Mutating a minibinder against a CdiI immunity protein domain-containing protein

The target is a CdiI immunity protein domain-containing protein.

Target sequence: MSIYSNIDKYIDYFSNTNREFCIIVSGYPEYEDELYNFIDEVYKSDLLKKDYRPYLESLEDSEELFNIIGTEEIIEYIDMADFETVKALLTYYVRWHRFDDEAWEWVAETGIFFKLLNRIKEIVG

Starting binder: SEKERIIRELQKAIRKQIDFLEEEMKKDDEFQPDYEPPSDEERRRRAEAQRDLREALRAAGLSHLIGYFSPPNPEWVVLRNLRRLLAALQ

A model of the two together, with the target as the first chain:
Amino acid sequence: MSIYSNIDKYIDYFSNTNREFCIIVSGYPEYEDELYNFIDEVYKSDLLKKDYRPYLESLEDSEELFNIIGTEEIIEYIDMADFETVKALLTYYVRWHRFDDEAWEWVAETGIFFKLLNRIKEIVG
Amino acid sequence: SEKERIIRELQKAIRKQIDFLEEEMKKDDEFQPDYEPPSDEERRRRAEAQRDLREALRAAGLSHLIGYFSPPNPEWVVLRNLRRLLAALQ
Repeated sequence: MSIYSNIDKYIDYFSNTNREFCIIVSGYPEYEDELYNFIDEVYKSDLLKKDYRPYLESLEDSEELFNIIGTEEIIEYIDMADFETVKALLTYYVRWHRFDDEAWEWVAETGIFFKLLNRIKEIVG
Repeated sequence: SEKERIIRELQKAIRKQIDFLEEEMKKDDEFQPDYEPPSDEERRRRAEAQRDLREALRAAGLSHLIGYFSPPNPEWVVLRNLRRLLAALQ
């Protein structure tokens, strides 16, 4: 089944931003199975945008985007984003874990995954 | 001088972090879409480089800049900020 057929499940999962998305085990975050399942389904889907960094850098508002992408202000930006930009942002946040073990926790707790999924659902319908 | 030593140690810590980020971004650019988490050794090296940078910034009286080089900033923003600081230190 595609991530699109599961999107309501993941929207519900991420809707509670006070959820304990991970615990620290031996100094590293261990994420909940549902979050790992979400990441795996994104990787297996057409939502994973190759060359997402060059894409984001090519946008007319890229300088403003880079100033807000690590802040809660990105939520309002996503509200107006087209599908290709939403895919690039989702890909950035999913892959950011490679640079910061706690990135997924922050992204989930701020509501960014929730916002991205809702925006995807709005666009695809 | 002590000031010169502090600046040299800061430059060293910045270069260490730049080298780490460039290496990791190169791997990320070359890698296919399957997820592969960083190894324990990579995580340890990242933590050491981040700690070294924070300590060097503090010693130089630049603790207020730590946020520009740490989460939640994306790695390419952090890299840009590090390069700018390094250039300013000459």

All structures and binding outcomes here are computed predictions, not laboratory measurements.

1. The binder's Y35 rests against target Y43, H97 and W104 and hydrogen-bonds to H97, while its R80 pairs with target E63. How would the affinity of a Y35→M + R80→H variant compare with the start? It is predicted to be far lower. No reliable pose emerges. Losing the aromatic packing, the salt bridge or both may be responsible.

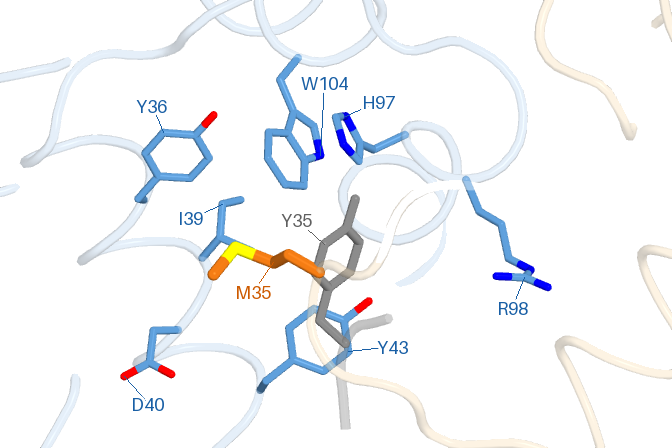
Y35→M near target Y43, H97 and W104, with the old side chain gray, the new one orange and target residues blue. These views use one predicted model apiece and draw its polar contacts as dashes; only those that persist from model to model count as bonds in the text.

2. Binder E24 and V77 lie against target F99 and F66 respectively, and binder Q32 grazes target R95. Would E24→P + Q32→F + V77→S make a stronger or a weaker candidate? Neither; it is modelled as about equivalent and is not kept. P24 still meets F99, F32 nestles among target L48, K49, K50, Y52, T91 and R95, and S77 hydrogen-bonds to target N67 and the F66 backbone. Losses elsewhere, including binder R46's salt bridge to target D101, may offset these gains.

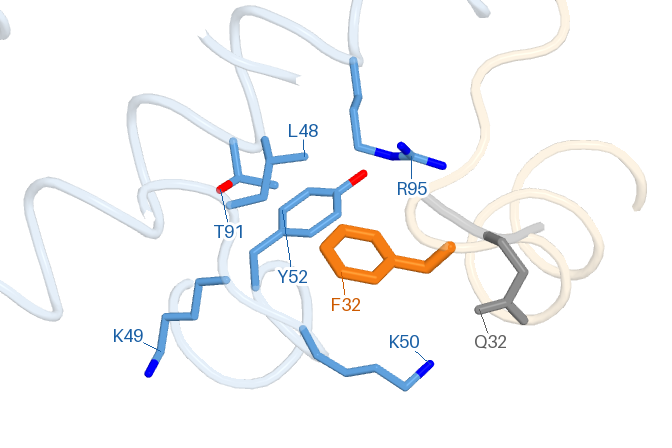
Q32→F beside target L48, K49, K50, Y52, T91 and R95.

3. Binder loop residue F31 only brushes target R95. Is the F31→Y variant a stronger binder than the running best, or a weaker one? Neither; predicted binding is similar, and the start stays. Y31 finds no lasting partner, so its added hydroxyl probably contributes little.

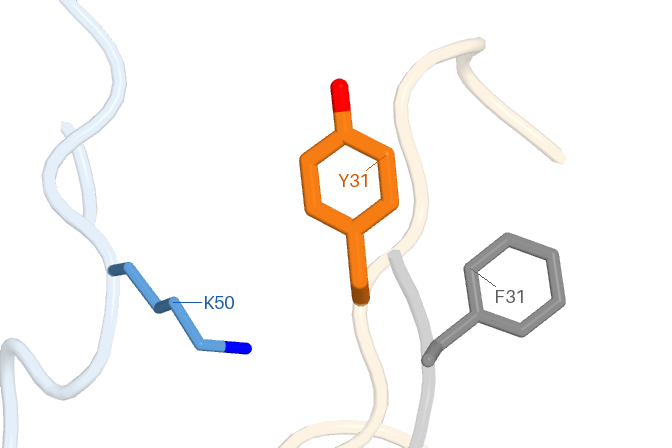
F31→Y near target K50, with the old binder laid onto the new pose.

4. K27, in the binder's first helix, makes glancing contact with target R98. True or false: K27→Y would outperform the running best? False, it is expected to underperform. The variant cannot be placed with confidence, so contacts offer no explanation.

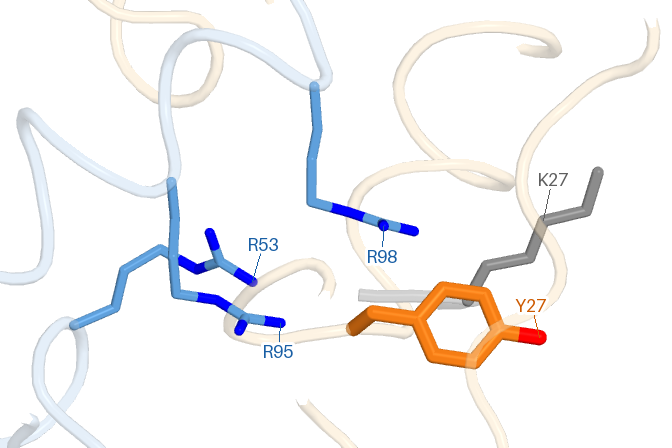
K27→Y near target R53, R95 and R98, with the variant laid onto the earlier pose.

5. Y35→V alone removes the binder ring that meets target Y43, H97 and W104. Would this swap improve the hit? No, it is a predicted setback. Again there is no dependable pose. Valine probably lacks the reach and broad surface of tyrosine, and its side chain cannot hydrogen-bond.

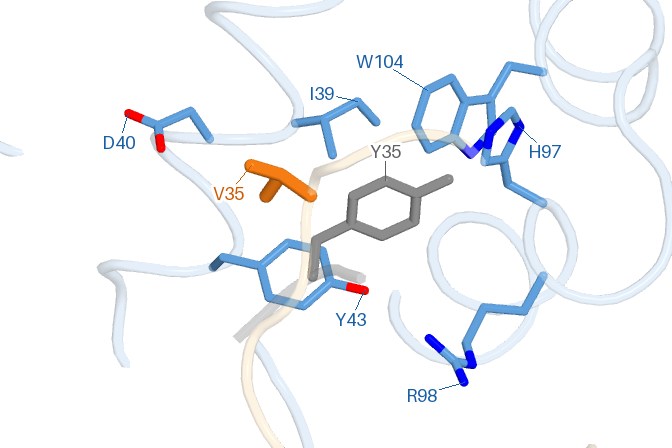
Y35→V near target Y43, H97 and W104.

6. In the first helix, binder Q17 has no steady partner and E24 leans on target F99. Imagine a version differing only by Q17→R + E24→Q: how would its affinity compare? It is predicted to be far higher, and this becomes the running best. The pose shifts, with R17 forming a salt bridge to target D100 and a hydrogen bond to the F99 backbone. Q24 stays on F99 and hydrogen-bonds to target R98. Both mutations make the helix more positive near an acidic target loop, which may help, but neither can be credited separately.

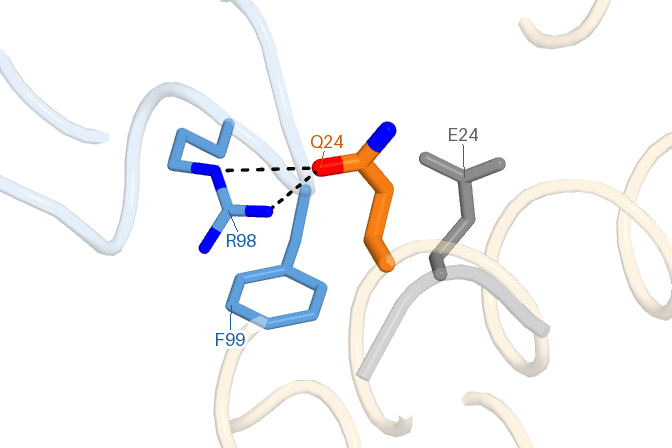
E24→Q beside target R98 and F99.

7. R46, in the binder's second helix, hydrogen-bonds to target H97 and lies along F99, D100 and D101. Would R46→D be a stronger or a weaker candidate? Much weaker, the prediction suggests. D46 hardly reaches F99, the pose moves, and binder R17 loses its bonds to F99 and D100. A short acidic side chain probably both gives up packing and repels the target's aspartates.

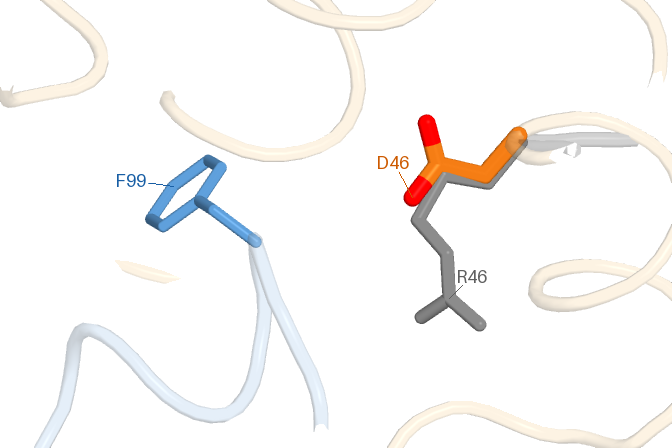
R46→D near target F99, with the old binder laid onto the new pose.

8. Binder R46 spans target H97, F99, D100 and D101. Binder Q50 hydrogen-bonds to those aspartates, and binder S70 skims target D100 and E102. Which better describes R46→M + Q50→K + S70→G, stronger or weaker? A stronger binder by prediction, and all three mutations carry forward. M46 covers F99, D100 and D101, the new K50 forms salt bridges with D100, D101 and E102, and the glycine scarcely meets D100. Lysine plausibly matches the acidic patch while methionine preserves packing, though this step does not separate their effects.

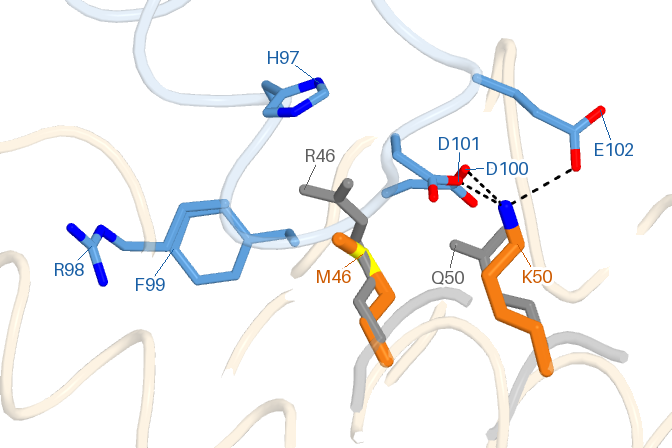
R46→M + Q50→K beside target H97 through E102.

9. Binder loop residue Q32 now just grazes the target's K50. True or false: Q32→D would beat the running best? True, it is predicted to bind better, and it is kept. D32 holds no steady contact, so the gain is unexplained. Longer-range attraction to target K49 and K50 is one possibility.

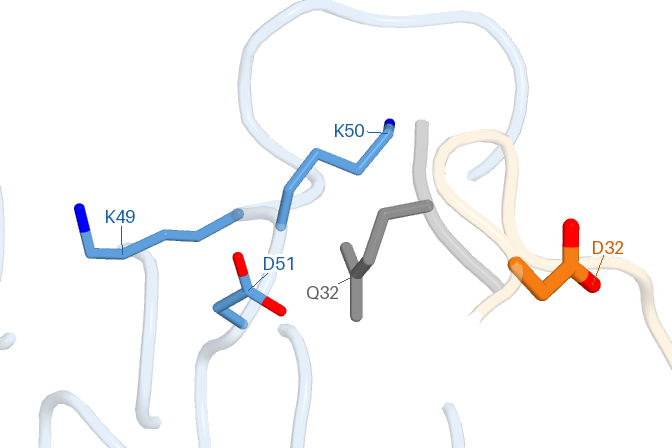
Q32→D near target K49, K50 and D51.

10. Binder D28 forms salt bridges with target R53 and R95 and hydrogen-bonds to Y52. Binder M46 covers target F99 through D101, and binder N73 brushes target W96. Would D28→M + M46→E + N73→F be an improvement? No, it is a large computed setback. M28 lies on target R95, R98 and F99 without the salt bridges, E46 sits close to D100 and D101, and F73 still only brushes W96. Lost charge pairing and new repulsion are both plausible causes.

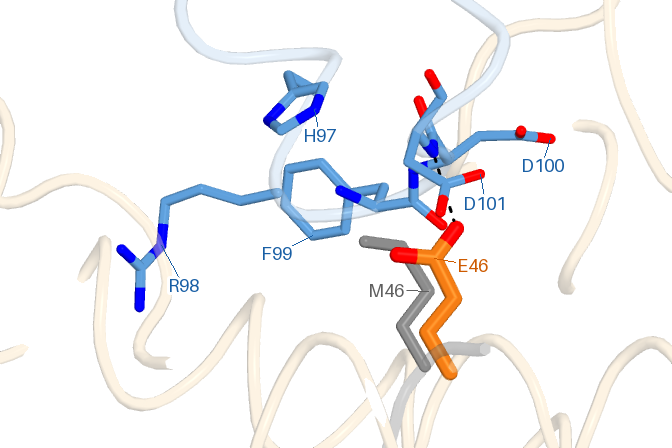
M46→E beside target H97 through D101.

11. Binder L21 sits against target F99, while binder N73 has only faint contact with target W96. How would affinity change with L21→W + N73→I? It is expected to fall sharply. In a shifted pose, W21 meets W96 and F99, and I73 reaches target N67, I68 and Y92. Binder R17 lets go of F99 and D100, suggesting that the new contacts displace a better arrangement.

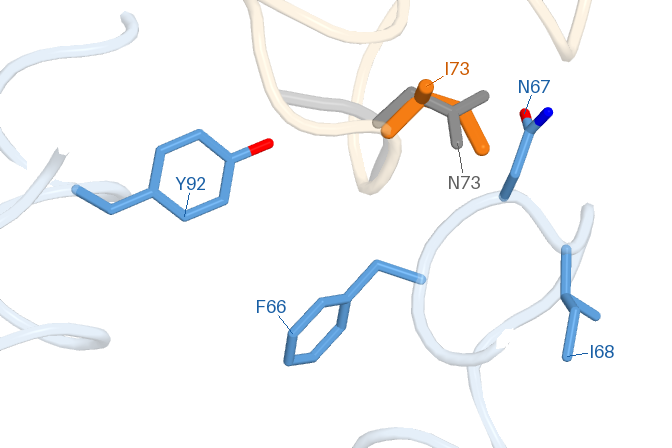
N73→I near target F66, N67, I68 and Y92, with the old binder laid onto the new pose.

12. E75, in the binder's fourth helix, pairs with target R53, hydrogen-bonds to Y92 and, like binder L21, touches target F99. Is L21→W + E75→K a stronger or a weaker candidate? Far weaker, as modelled. W21 again meets target W96 and F99, while K75 contacts target Y52, Y92, W96 and F99 but cannot pair with R53. Binder R17 loses its bonds in both tryptophan variants, hinting at crowding, although the charge reversal could also hurt.

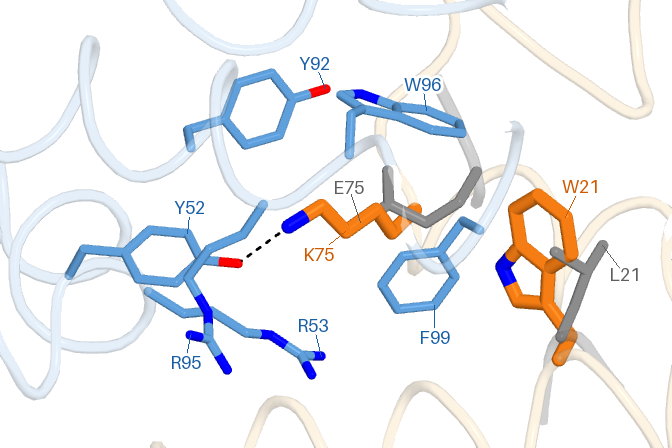
L21→W + E75→K among target Y52, R53, Y92, W96 and F99.

13. The binder's K50 pairs with target D100, D101 and E102. Does K50→V give a stronger binder or a weaker one? A weaker one, according to the prediction. V50 keeps no stable contact, and a new salt bridge from binder R54 to E102 apparently fails to compensate. This single mutation supports a role for a long, positive side chain here.

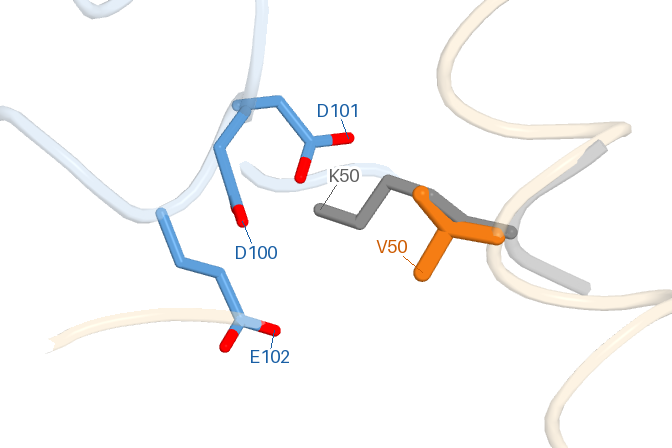
K50→V near target D100, D101 and E102.

14. Binder K27 now sits close to target R98, another positive charge. True or false: K27→Q would outperform the running best? False, the two are predicted to roughly tie, so lysine stays. Q27 hydrogen-bonds to R98, but this apparent relief brings no clear gain, perhaps because water already screens the repulsion.

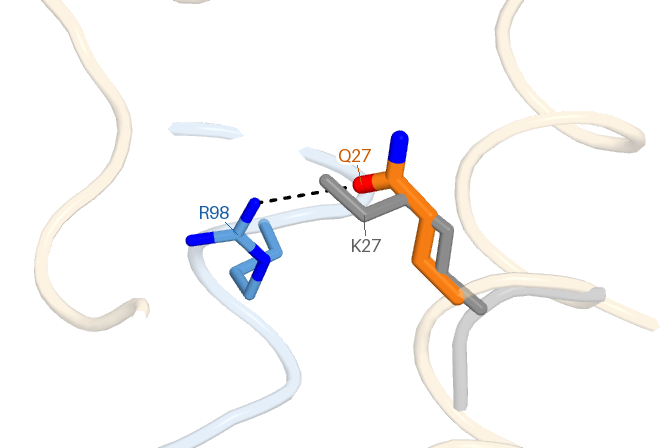
K27→Q beside target R98.

15. In the binder's loops, Y35 now rests on target L48 and R95, and P71 on target D100, A103 and W106. Would switching to Y35→L + P71→H improve the hit? No, predicted binding drops steeply. L35 loses steady contact, while H71 hydrogen-bonds to D100 and touches target W96, E102 and W106. Binder R17's salt bridge to D100 also disappears. The result fits the earlier losses on replacing Y35, though histidine may share the blame.

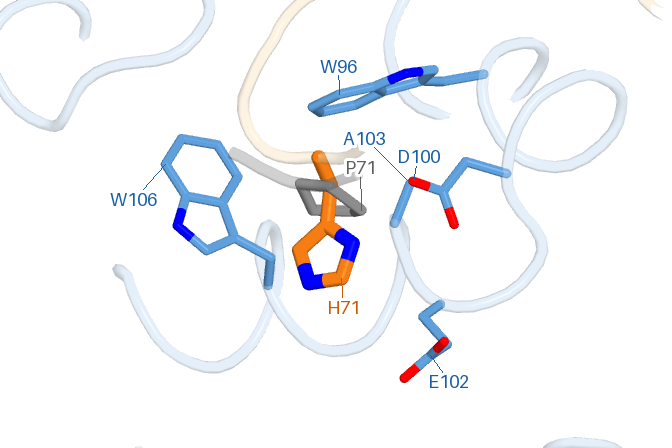
P71→H among target W96, D100, E102, A103 and W106.

16. Binder M25 touches target F99, binder D34 has no regular partner, and binder M46 covers target F99 through D101. Imagine M25→I + D34→Y + M46→Y: how would its affinity compare with the running best? It is computed to be much lower. I25 stays on F99, Y34 grazes target Y43, and Y46 hydrogen-bonds to D100 but leaves F99. Binder R17 and K50 both lose their salt bridges to D100, so the bulky Y46 may be intruding, though no mutation is tested alone.

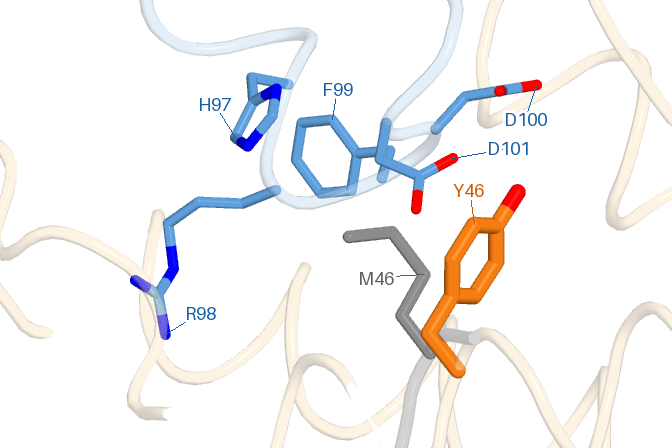
M46→Y beside target H97 through D101.

The overall best is the design from step 9, carrying Q17→R + E24→Q + Q32→D + R46→M + Q50→K + S70→G. It is predicted to bind far better than the start, with a confidently modelled interface.

Final binder: SEKERIIRELQKAIRKRIDFLEEQMKKDDEFDPDYEPPSDEERRRMAEAKRDLREALRAAGLSHLIGYFGPPNPEWVVLRNLRRLLAALQ

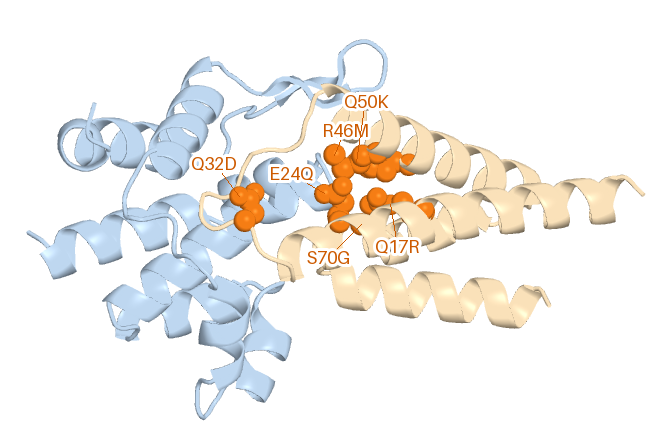
The final complex, with the target pale blue, the binder pale orange and side chains that differ from the start as orange spheres.

The predictions favor a binder that surrounds target F99 and matches the charges on either side. Binder L21, Q24, M25 and M46 supply the packing around that ring. Long, positive side chains at binder positions 17 and 50 face the target's acidic D100 to E102 stretch, while acidic binder D28, E42 and E75 meet its basic R53, R95 and R98. Tyrosine is favored at binder position 35, as is aspartate at 32 despite its lack of steady contact. Binder P71 and P72 rest on target W106, and binder W76 on target F66, I69 and Y92, though their individual contributions are untested.

The predictions disfavor an acid at binder position 46, valine at 50, tyrosine at 27 and aliphatic replacements for Y35. On the weaker evidence of combined mutations, they also disfavor large aromatics at 21 or 46 and removing the acids at 28 or 75. Above all, they favor keeping binder R17 paired with target D100, a contact lost in several of the poorest variants.